# Reshaping a minibinder against a fungal ubiquitin-conjugating enzyme

The starting design was a helical minibinder of 85 residues, set against a ubiquitin-conjugating enzyme from Ajellomyces capsulatus.

Target: MAAVVPRSFRLLEELENGEKGRGAEACSYGLANGDDVTMTNWNGTILGPPHSVHENRIYSVNIKCGENYPDLPPTIHFVSKVNLPCVDPRNGKVDLTKLPRLAIWKREFTMETILLEIRRQAKCYKEMPRDIRAY

Starting design: MSEYDNLSEEDLYELMEKGFKIYKKLKDEVSRKLALSVLLEFISSKKSQKTFEKVLAKLKKEYNDPEWQEAYEKLEELFEEFKKQ

Co-folded model of the target and the binder:
């Protein structure tokens, strides 16, 4: 039973990790409303990779951790337009099946895992012919 | 909250320990207050006050620096206020 942590404690752990940030602040995330005791609605940011067409850009996402999180993945929408294979261009919804390392969801994956994998796709996608990446 | 009613004393200890460690590491005051609220909801389930006190006593034996003592006191205050409601 040591492996199963209640949803609320998992989200508290993610809240603490989001406050720390990562080194170059590759991504950040936190509660959309600080007094949301259900910890359902989150905001995140992804810093555009250096030496890419996204350099110095910050992309905002809305993250919803539903009642069955982390057994089921959260839903994620980009607030601003971004040209990525995993992002629906009409509404910004992230399709996790387009992120190969996350295509089969595991409860060990976190919001940070998703944001970093999206960022990784942005870096690799920019390695395509420059004219396409320059949009 | 009531989904926690079947936790063993050992499971309760581990979750409370995790919760206090998270509380201590949180920097934002709103986040810290949320963490205490989560812990309060967790302990205010149908577990007896006796079980809570036993778990807290075990934690106090292992973690007794000033930051942990402050956290225990804040949770104990919230629990007493909750019981008055």
């Amino acid at each position: 039973m040591a492996a199963v942590v209640p949803r609320s404690f998992r989200l508290l752990e993610e809240l603490e990790n989001g406050e720390k940030g990562r080194g170059a602040e590759a991504c950040s995330y936190g509660l959309a409303n600080g007094d949301d005791v259900t910890m359902t609605n989150w905001n995140g940011t992804i810093l555009g990779p250096p030496h890419s067409v996204h350099e110095n850009r910050i992309y905002s996402v809305n993250i919803k951790c539903g009642e069955n999180y982390p057994d089921l993945p959260p839903t994620i929408h980009f607030v601003s337009k971004v040209n990525l294979p995993c992002v629906d261009p009409r509404n910004g919804k992230v399709d996790l099946t387009k992120l190969p390392r996350l295509a089969i969801w595991k409860r060990e994956f976190t919001m940070e895992t998703i944001l970093l994998e999206i960022r990784r796709q942005a870096k690799c996608y920019k390695e395509m012919p420059r004219d396409i990446r320059a949009y | 909250m009531s989904e926690y009613d079947n936790l063993s004393e050992e499971d309760l200890y581990e979750l409370m320990e995790k919760g206090f460690k998270i509380y201590k590491k949180l920097k934002d005051e709103v986040s810290r207050k949320l963490a205490l609220s989560v812990l309060l909801e967790f302990i205010s389930s149908k577990k007896s006050q006796k079980t809570f006190e036993k778990v807290l006593a075990k934690l106090k034996k292992e973690y007794n620096d000033p930051e942990w003592q402050e956290a225990y006191e804040k949770l104990e205050e919230l629990f007493e206020e909750f019981k008055k409601q």

The binder's first two helices lay against the target helix bearing Phe9, Leu12 and Leu15, and the loop joining them hydrogen-bonded to target Glu19. The binder's N-terminus rested by target Pro6, while its second helix reached target Val37 and Met39.

All structures here were modelled, and every verdict on binding is a prediction from those models, not a measurement. Each round altered the best binder so far, called the parent sequence.

## Round 1: I22L/L26K/A35I

Binder Ile22 touched target Leu12 and Glu13, Leu26 touched target Leu15 and Glu16, and Ala35 met target Leu12. Predicted affinity fell sharply, and no reliable complex emerged. Added charge or crowding at this greasy patch may have been responsible.

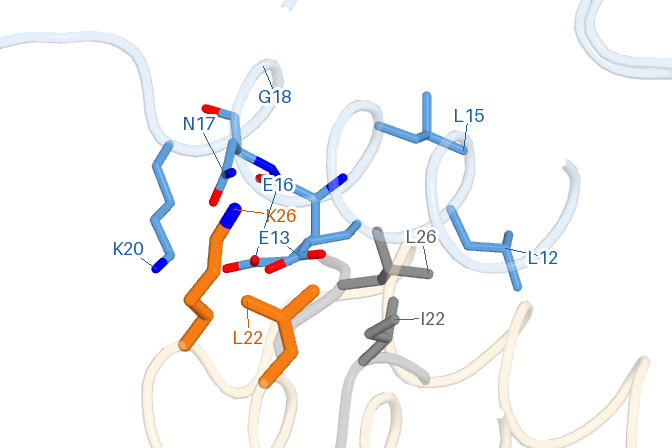
I22L and L26K overlaid on the earlier pose near target Leu12, Leu15 and Glu16, with old side chains gray, new ones orange and target residues blue. In every panel, a dashed line is a polar contact in that particular model; the discussion ignores those that don't recur across predictions.

## Round 2: K18P

Binder Lys18 lay against target Val5 and Phe9 and formed a salt bridge with Glu13. The variant was predicted to bind worse. Proline kept only Phe9 of those partners and, lacking an amide hydrogen, probably strained the first helix.

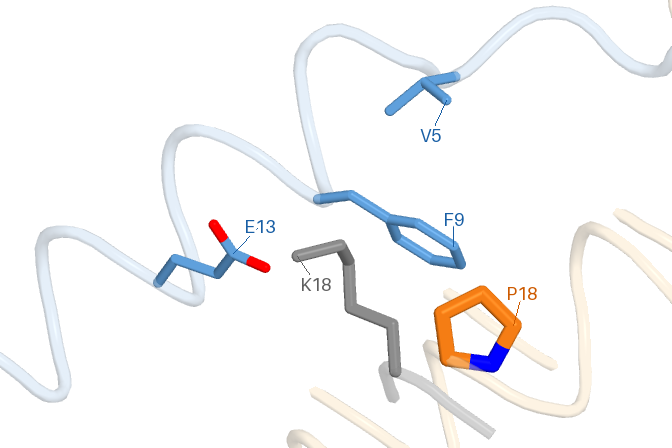
K18P with target Val5, Phe9 and Glu13.

## Round 3: K27I

Binder Lys27 hydrogen-bonded to target Glu19 through its backbone. The substitution was predicted to improve binding and entered the parent sequence. Isoleucine made the same bond and nothing more, so the contacts left the gain unexplained.

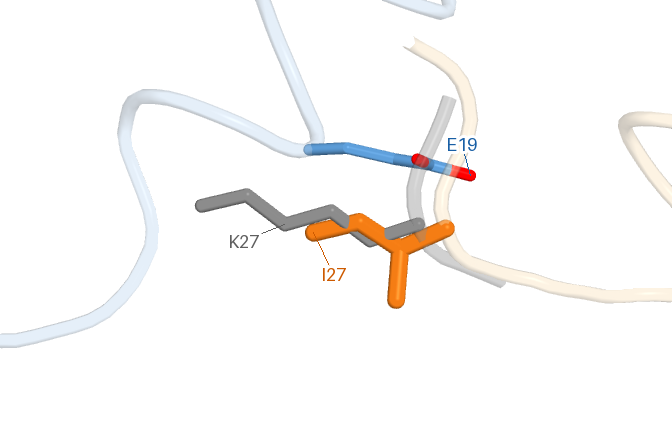
K27I with target Glu19.

## Round 4: E14D/I22R/I27V

In the binder, Glu14 touched target Met1, Ile22 covered target Leu12 and Glu13, and Ile27 bonded to target Glu19. The predicted effect was strongly negative, leaving no trustworthy placement. Arginine beside the nonpolar Leu12 was a plausible culprit, though untested alone.

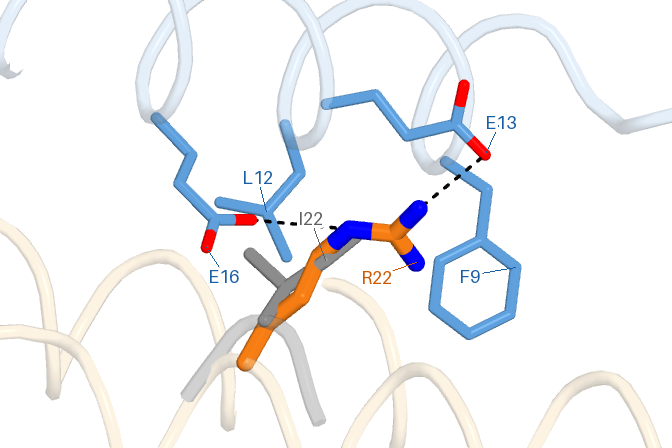
I22R with target Phe9, Leu12, Glu13 and Glu16.

## Round 5: L15G/G19L/L34S

Binder Leu15 rested on target Pro6 and Phe9, Gly19 grazed Phe9, and Leu34 met target Val37 and Met39. The trio was predicted to impair binding severely, and the docking became uncertain. Removing two leucines probably stripped hydrophobic cover, while the new one may have crowded Phe9.

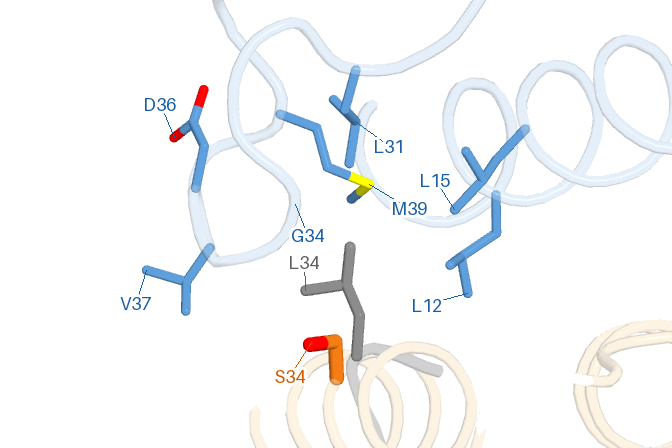
L34S overlaid on the earlier pose near target Leu31, Val37 and Met39.

## Round 6: D11E/K24M/W68Y

Binder Asp11 touched target Ala3, while Lys24 and Trp68 had no lasting partner on the target. Predicted affinity fell. Glu11 still reached Ala3 and the other two stayed uninvolved. Binder Leu26 lost target Leu15, but the cause was unclear.

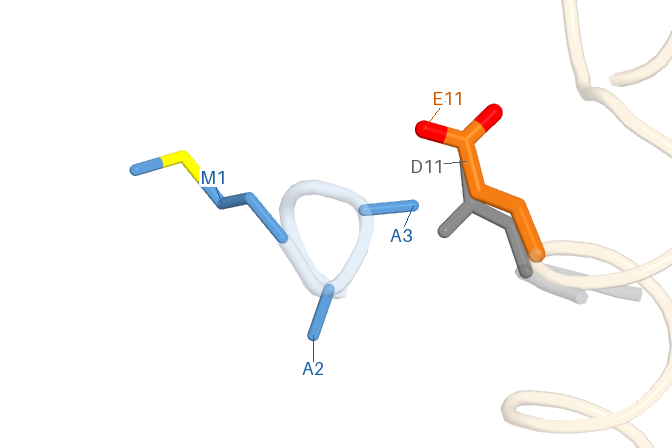
D11E with target Met1, Ala2 and Ala3.

## Round 7: I27Y

Binder Ile27 offered target Glu19 only a backbone hydrogen bond. Tyrosine was predicted to be harmful. It kept that bond and also leaned on Glu19, so the contacts gave no obvious reason for the decline.

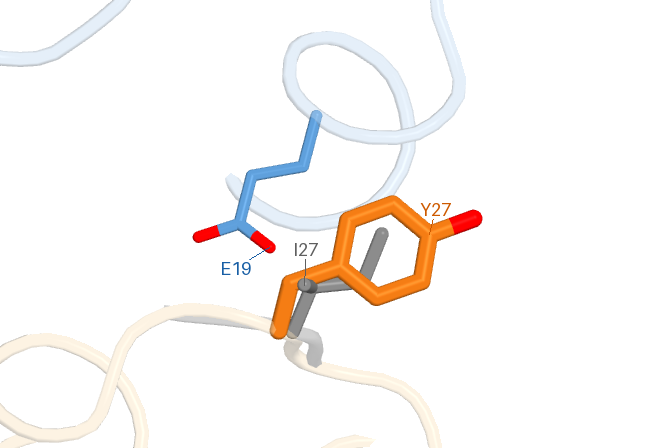
I27Y with target Glu19.

## Round 8: E3F/Y4R/A35E

Binder Glu3 and Tyr4 touched target Pro6, Tyr4 also hydrogen-bonded to target Ser8, and Ala35 faced target Leu12. This variant was predicted to bind far worse and could not be placed reliably. Burying a carboxylate against Leu12 would be costly, although losing the tyrosine may also have mattered.

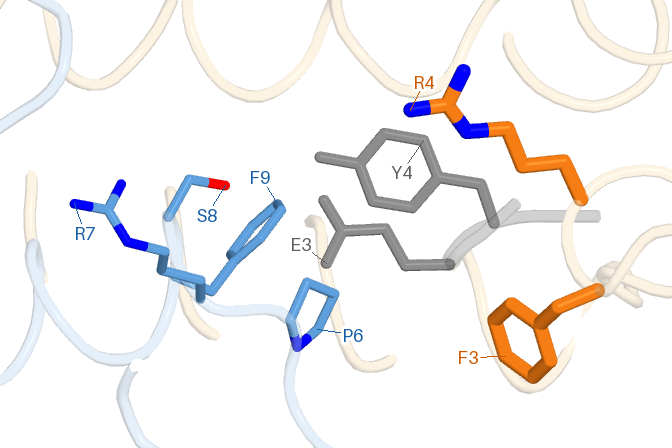
E3F and Y4R overlaid on the earlier pose near target Pro6, Arg7, Ser8 and Phe9.

## Round 9: L34I

Binder Leu34 sat against target Val37 and Met39. The swap was predicted to be harmless, but with no gain it was not kept. Isoleucine retained Met39 and lost Val37, suggesting that a similarly sized aliphatic group sufficed.

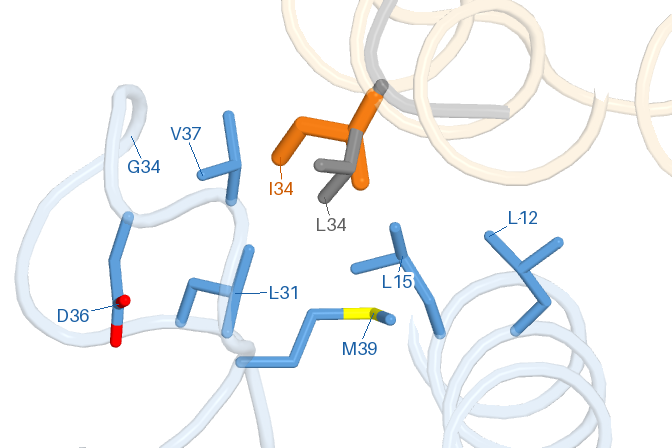
L34I with target Leu31, Val37 and Met39.

## Round 10: K18I/L34Y/V38E

Binder Lys18 engaged target Phe9 and Glu13, Leu34 met target Val37 and Met39, and Val38 nestled among target Ser8, Phe9 and Leu12. Predicted affinity dropped steeply, with no dependable binding mode. Glu38 was a natural suspect, since it brought charge to the hydrophobic center.

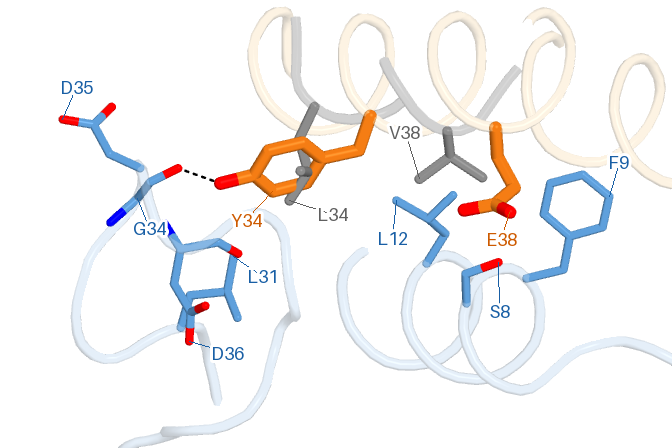
L34Y and V38E with target Ser8, Phe9, Leu12 and Leu31.

## Round 11: L34Y

Binder Leu34, the partner of target Val37 and Met39, now changed alone. The predicted effect was negative. Yet tyrosine added target Leu15, Leu31 and Asp36 and hydrogen-bonded to the backbone of Gly34 and Asp36. Perhaps accommodating the ring cost more than these contacts repaid. The milder decline suggested that round 10's other substitutions had contributed to its collapse.

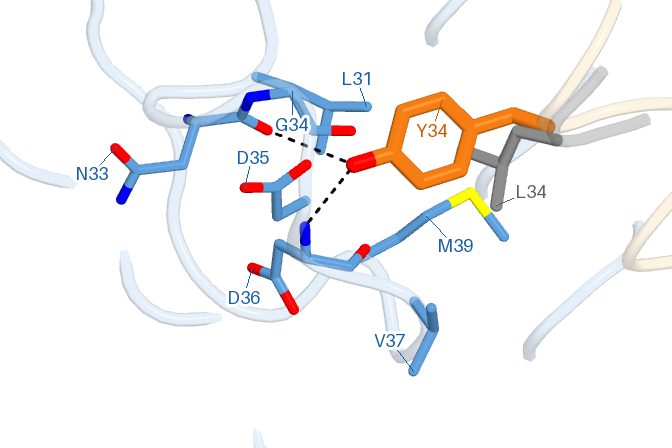
L34Y with target Leu31, Gly34, Asp36, Val37 and Met39.

## Round 12: D11E/I27K/L40K

Binder Asp11 touched target Ala3, Ile27 bonded to target Glu19, and Leu40 had no regular target contact. Together the substitutions were predicted to impair binding. The contacts stayed the same, but reversing round 3 plausibly surrendered its benefit.

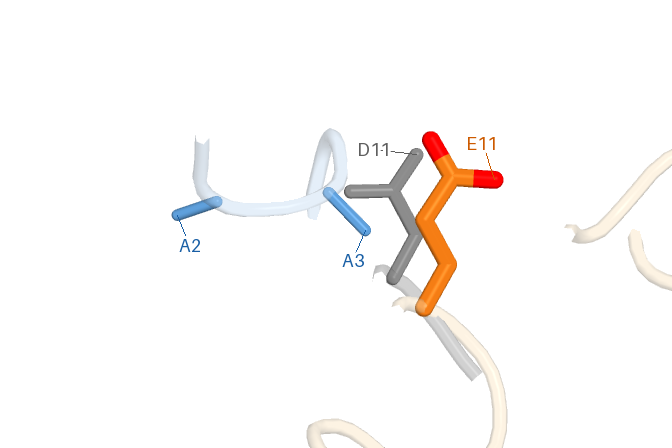
D11E with target Ala2 and Ala3.

## Round 13: S31N/L34I

Binder Ser31 touched target Leu15 and hydrogen-bonded to Glu19, while Leu34 met target Val37 and Met39. Predicted affinity rose, and both substitutions joined the parent sequence.

Asn31 kept serine's partners, and Ile34 lay against target Leu31 and Met39. Binder Leu26 and Asp28 also gained contacts with target Glu19. Since L34I alone had been neutral, the benefit probably came from asparagine or from the pairing.

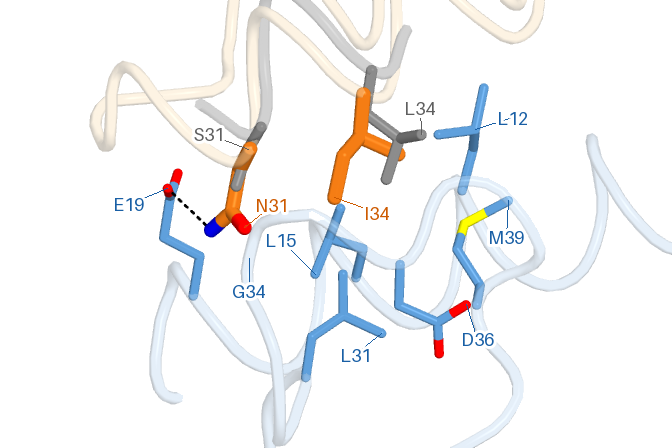
S31N and L34I with target Leu15, Glu19, Leu31 and Met39.

## Round 14: E41M/F42L

Binder Glu41 brushed target Val37, and Phe42 lay against target Phe9. Predicted affinity hardly moved, so the parent sequence stood. Met41 only skimmed target Ser8 and Val37, while Leu42 still met Phe9, which apparently needed no aromatic partner here.

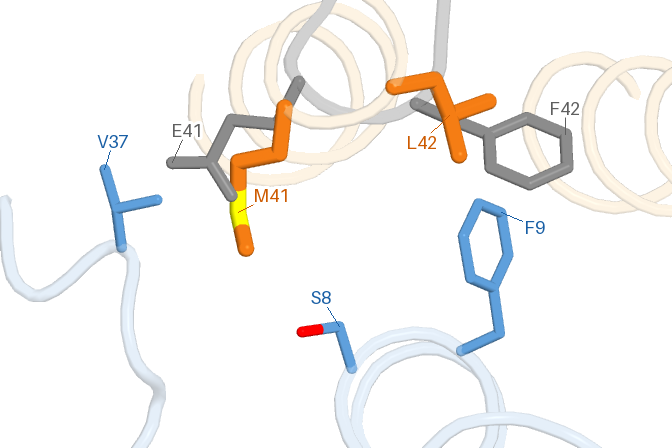
E41M and F42L with target Ser8, Phe9 and Val37.

## Round 15: L7Y/K18M/I27K

Binder Leu7 had no consistent target contact, Lys18 touched target Phe9 and paired with Glu13, and Ile27 bonded to target Glu19. The combination was predicted to be helpful and became the parent sequence.

Tyr7 reached target Met1, Ala3 and Pro6 and hydrogen-bonded to the Val4 backbone, while binder Asp11 and Glu14 gained contacts with Met1. Met18 touched Phe9 and Glu13 without a salt bridge, and Lys27 kept the backbone bond. Gripping the target's N-terminus was a likely benefit, though no substitution here could claim sole credit.

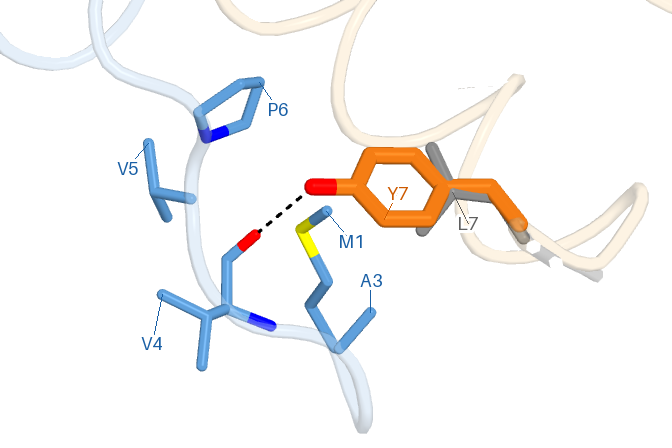
L7Y with target Met1, Ala3, Val4, Val5 and Pro6.

## Round 16: Y7I/N31L

Binder Tyr7 held the target's N-terminal segment, and Asn31 touched target Leu15 and hydrogen-bonded to Glu19. The pair was predicted to bind worse. Ile7 lost steady contact, and Leu31 of the binder touched both of asparagine's partners but could not form its bond. Either loss could have caused the decline.

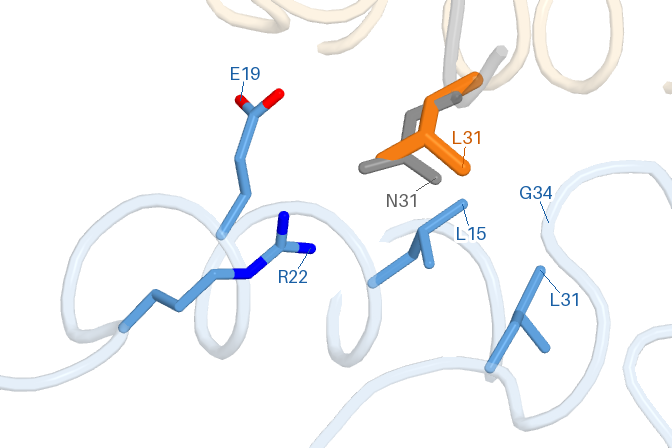
N31L with target Leu15, Glu19 and Arg22.

## Round 17: L15I

Binder Leu15 contacted target Met1, Pro6 and Phe9. The predicted effect was neutral, and the substitution was set aside. Isoleucine let go of Met1 but kept Pro6 and Phe9, which seemed to be the more important partners.

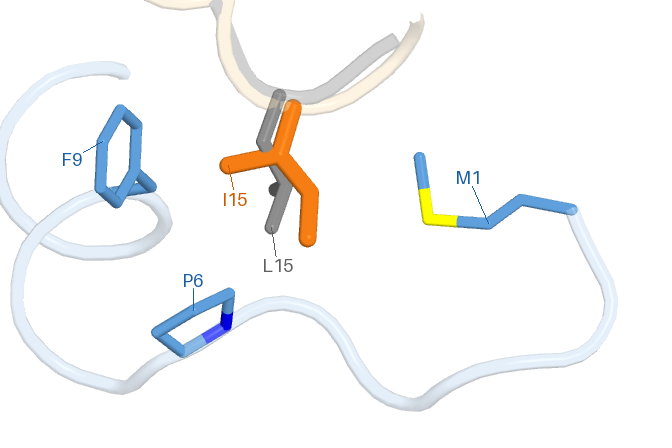
L15I with target Met1, Pro6 and Phe9.

## Round 18: I34A/F42Y

Binder Ile34 lay against target Leu31 and Met39, and Phe42 against target Phe9. Predicted affinity went down. Tyr42 kept Phe9, but Ala34 merely grazed target Leu12, Leu15 and Leu31. An underfilled pocket was the likelier cause, though the added hydroxyl could not be excluded.

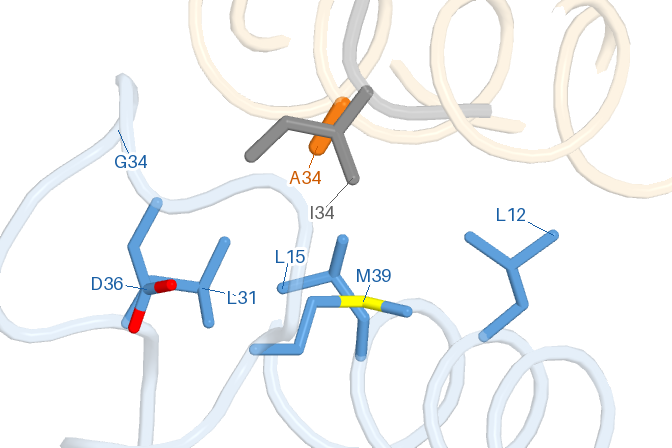
I34A with target Leu12, Leu15, Leu31 and Met39.

## Round 19: E14P/F42L

Binder Glu14 touched target Met1 and hydrogen-bonded to its backbone, while Phe42 met target Phe9. Predicted binding was essentially unchanged, and neither substitution was kept. Leu42 again retained Phe9. Pro14 left the interface, and binder Tyr7 lost target Val4 and Pro6, suggesting that parts of the N-terminal grip were dispensable.

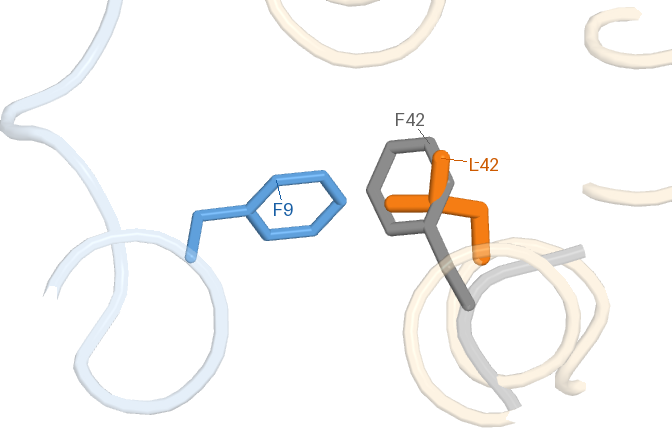
F42L with target Phe9.

## What this target wants from a binder

The best design came from round 15 and carried L7Y/K18M/S31N/L34I, with position 27 back at lysine. It was predicted to bind far better than the start, through a confidently modelled interface.

Final design: MSEYDNYSEEDLYELMEMGFKIYKKLKDEVNRKIALSVLLEFISSKKSQKTFEKVLAKLKKEYNDPEWQEAYEKLEELFEEFKKQ

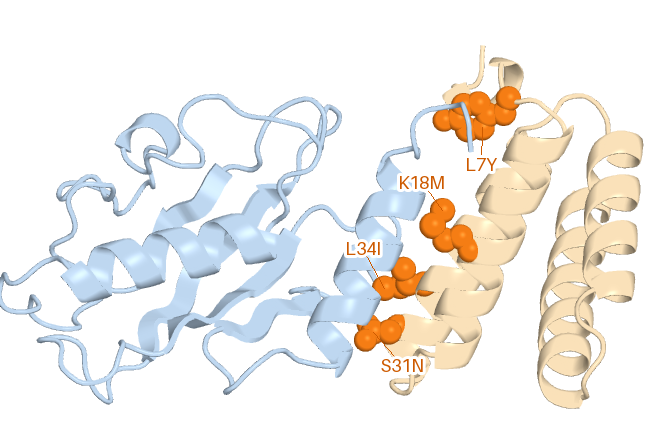
The final complex, with the target pale blue, the binder pale orange and side chains that differ from the start as orange spheres.

The predictions favored nonpolar cover for target Phe9, Leu12 and Leu15, supplied by binder positions 15, 18, 22, 26, 35, 38, 39 and 42. Leucine or isoleucine served at 15, and phenylalanine or leucine at 42. Position 34, facing target Met39, preferred leucine or isoleucine to tyrosine, and probably to alanine.

At one edge, the models favored hydrogen bonds to target Glu19, from the binder's backbone at 27 and 28 and from asparagine at 31. Isoleucine beat lysine and tyrosine at 27 in single substitutions, although the best design did without it. At the other edge, they favored tyrosine at 7 against the target's N-terminus, introduced together with methionine at 18.

The predictions argued against proline at 18 and against new charges at 22, 26, 35 or 38, although those charges were only tried alongside other substitutions. Extra contacts alone did not ensure better predicted binding, as the tyrosines at 27 and 34 showed.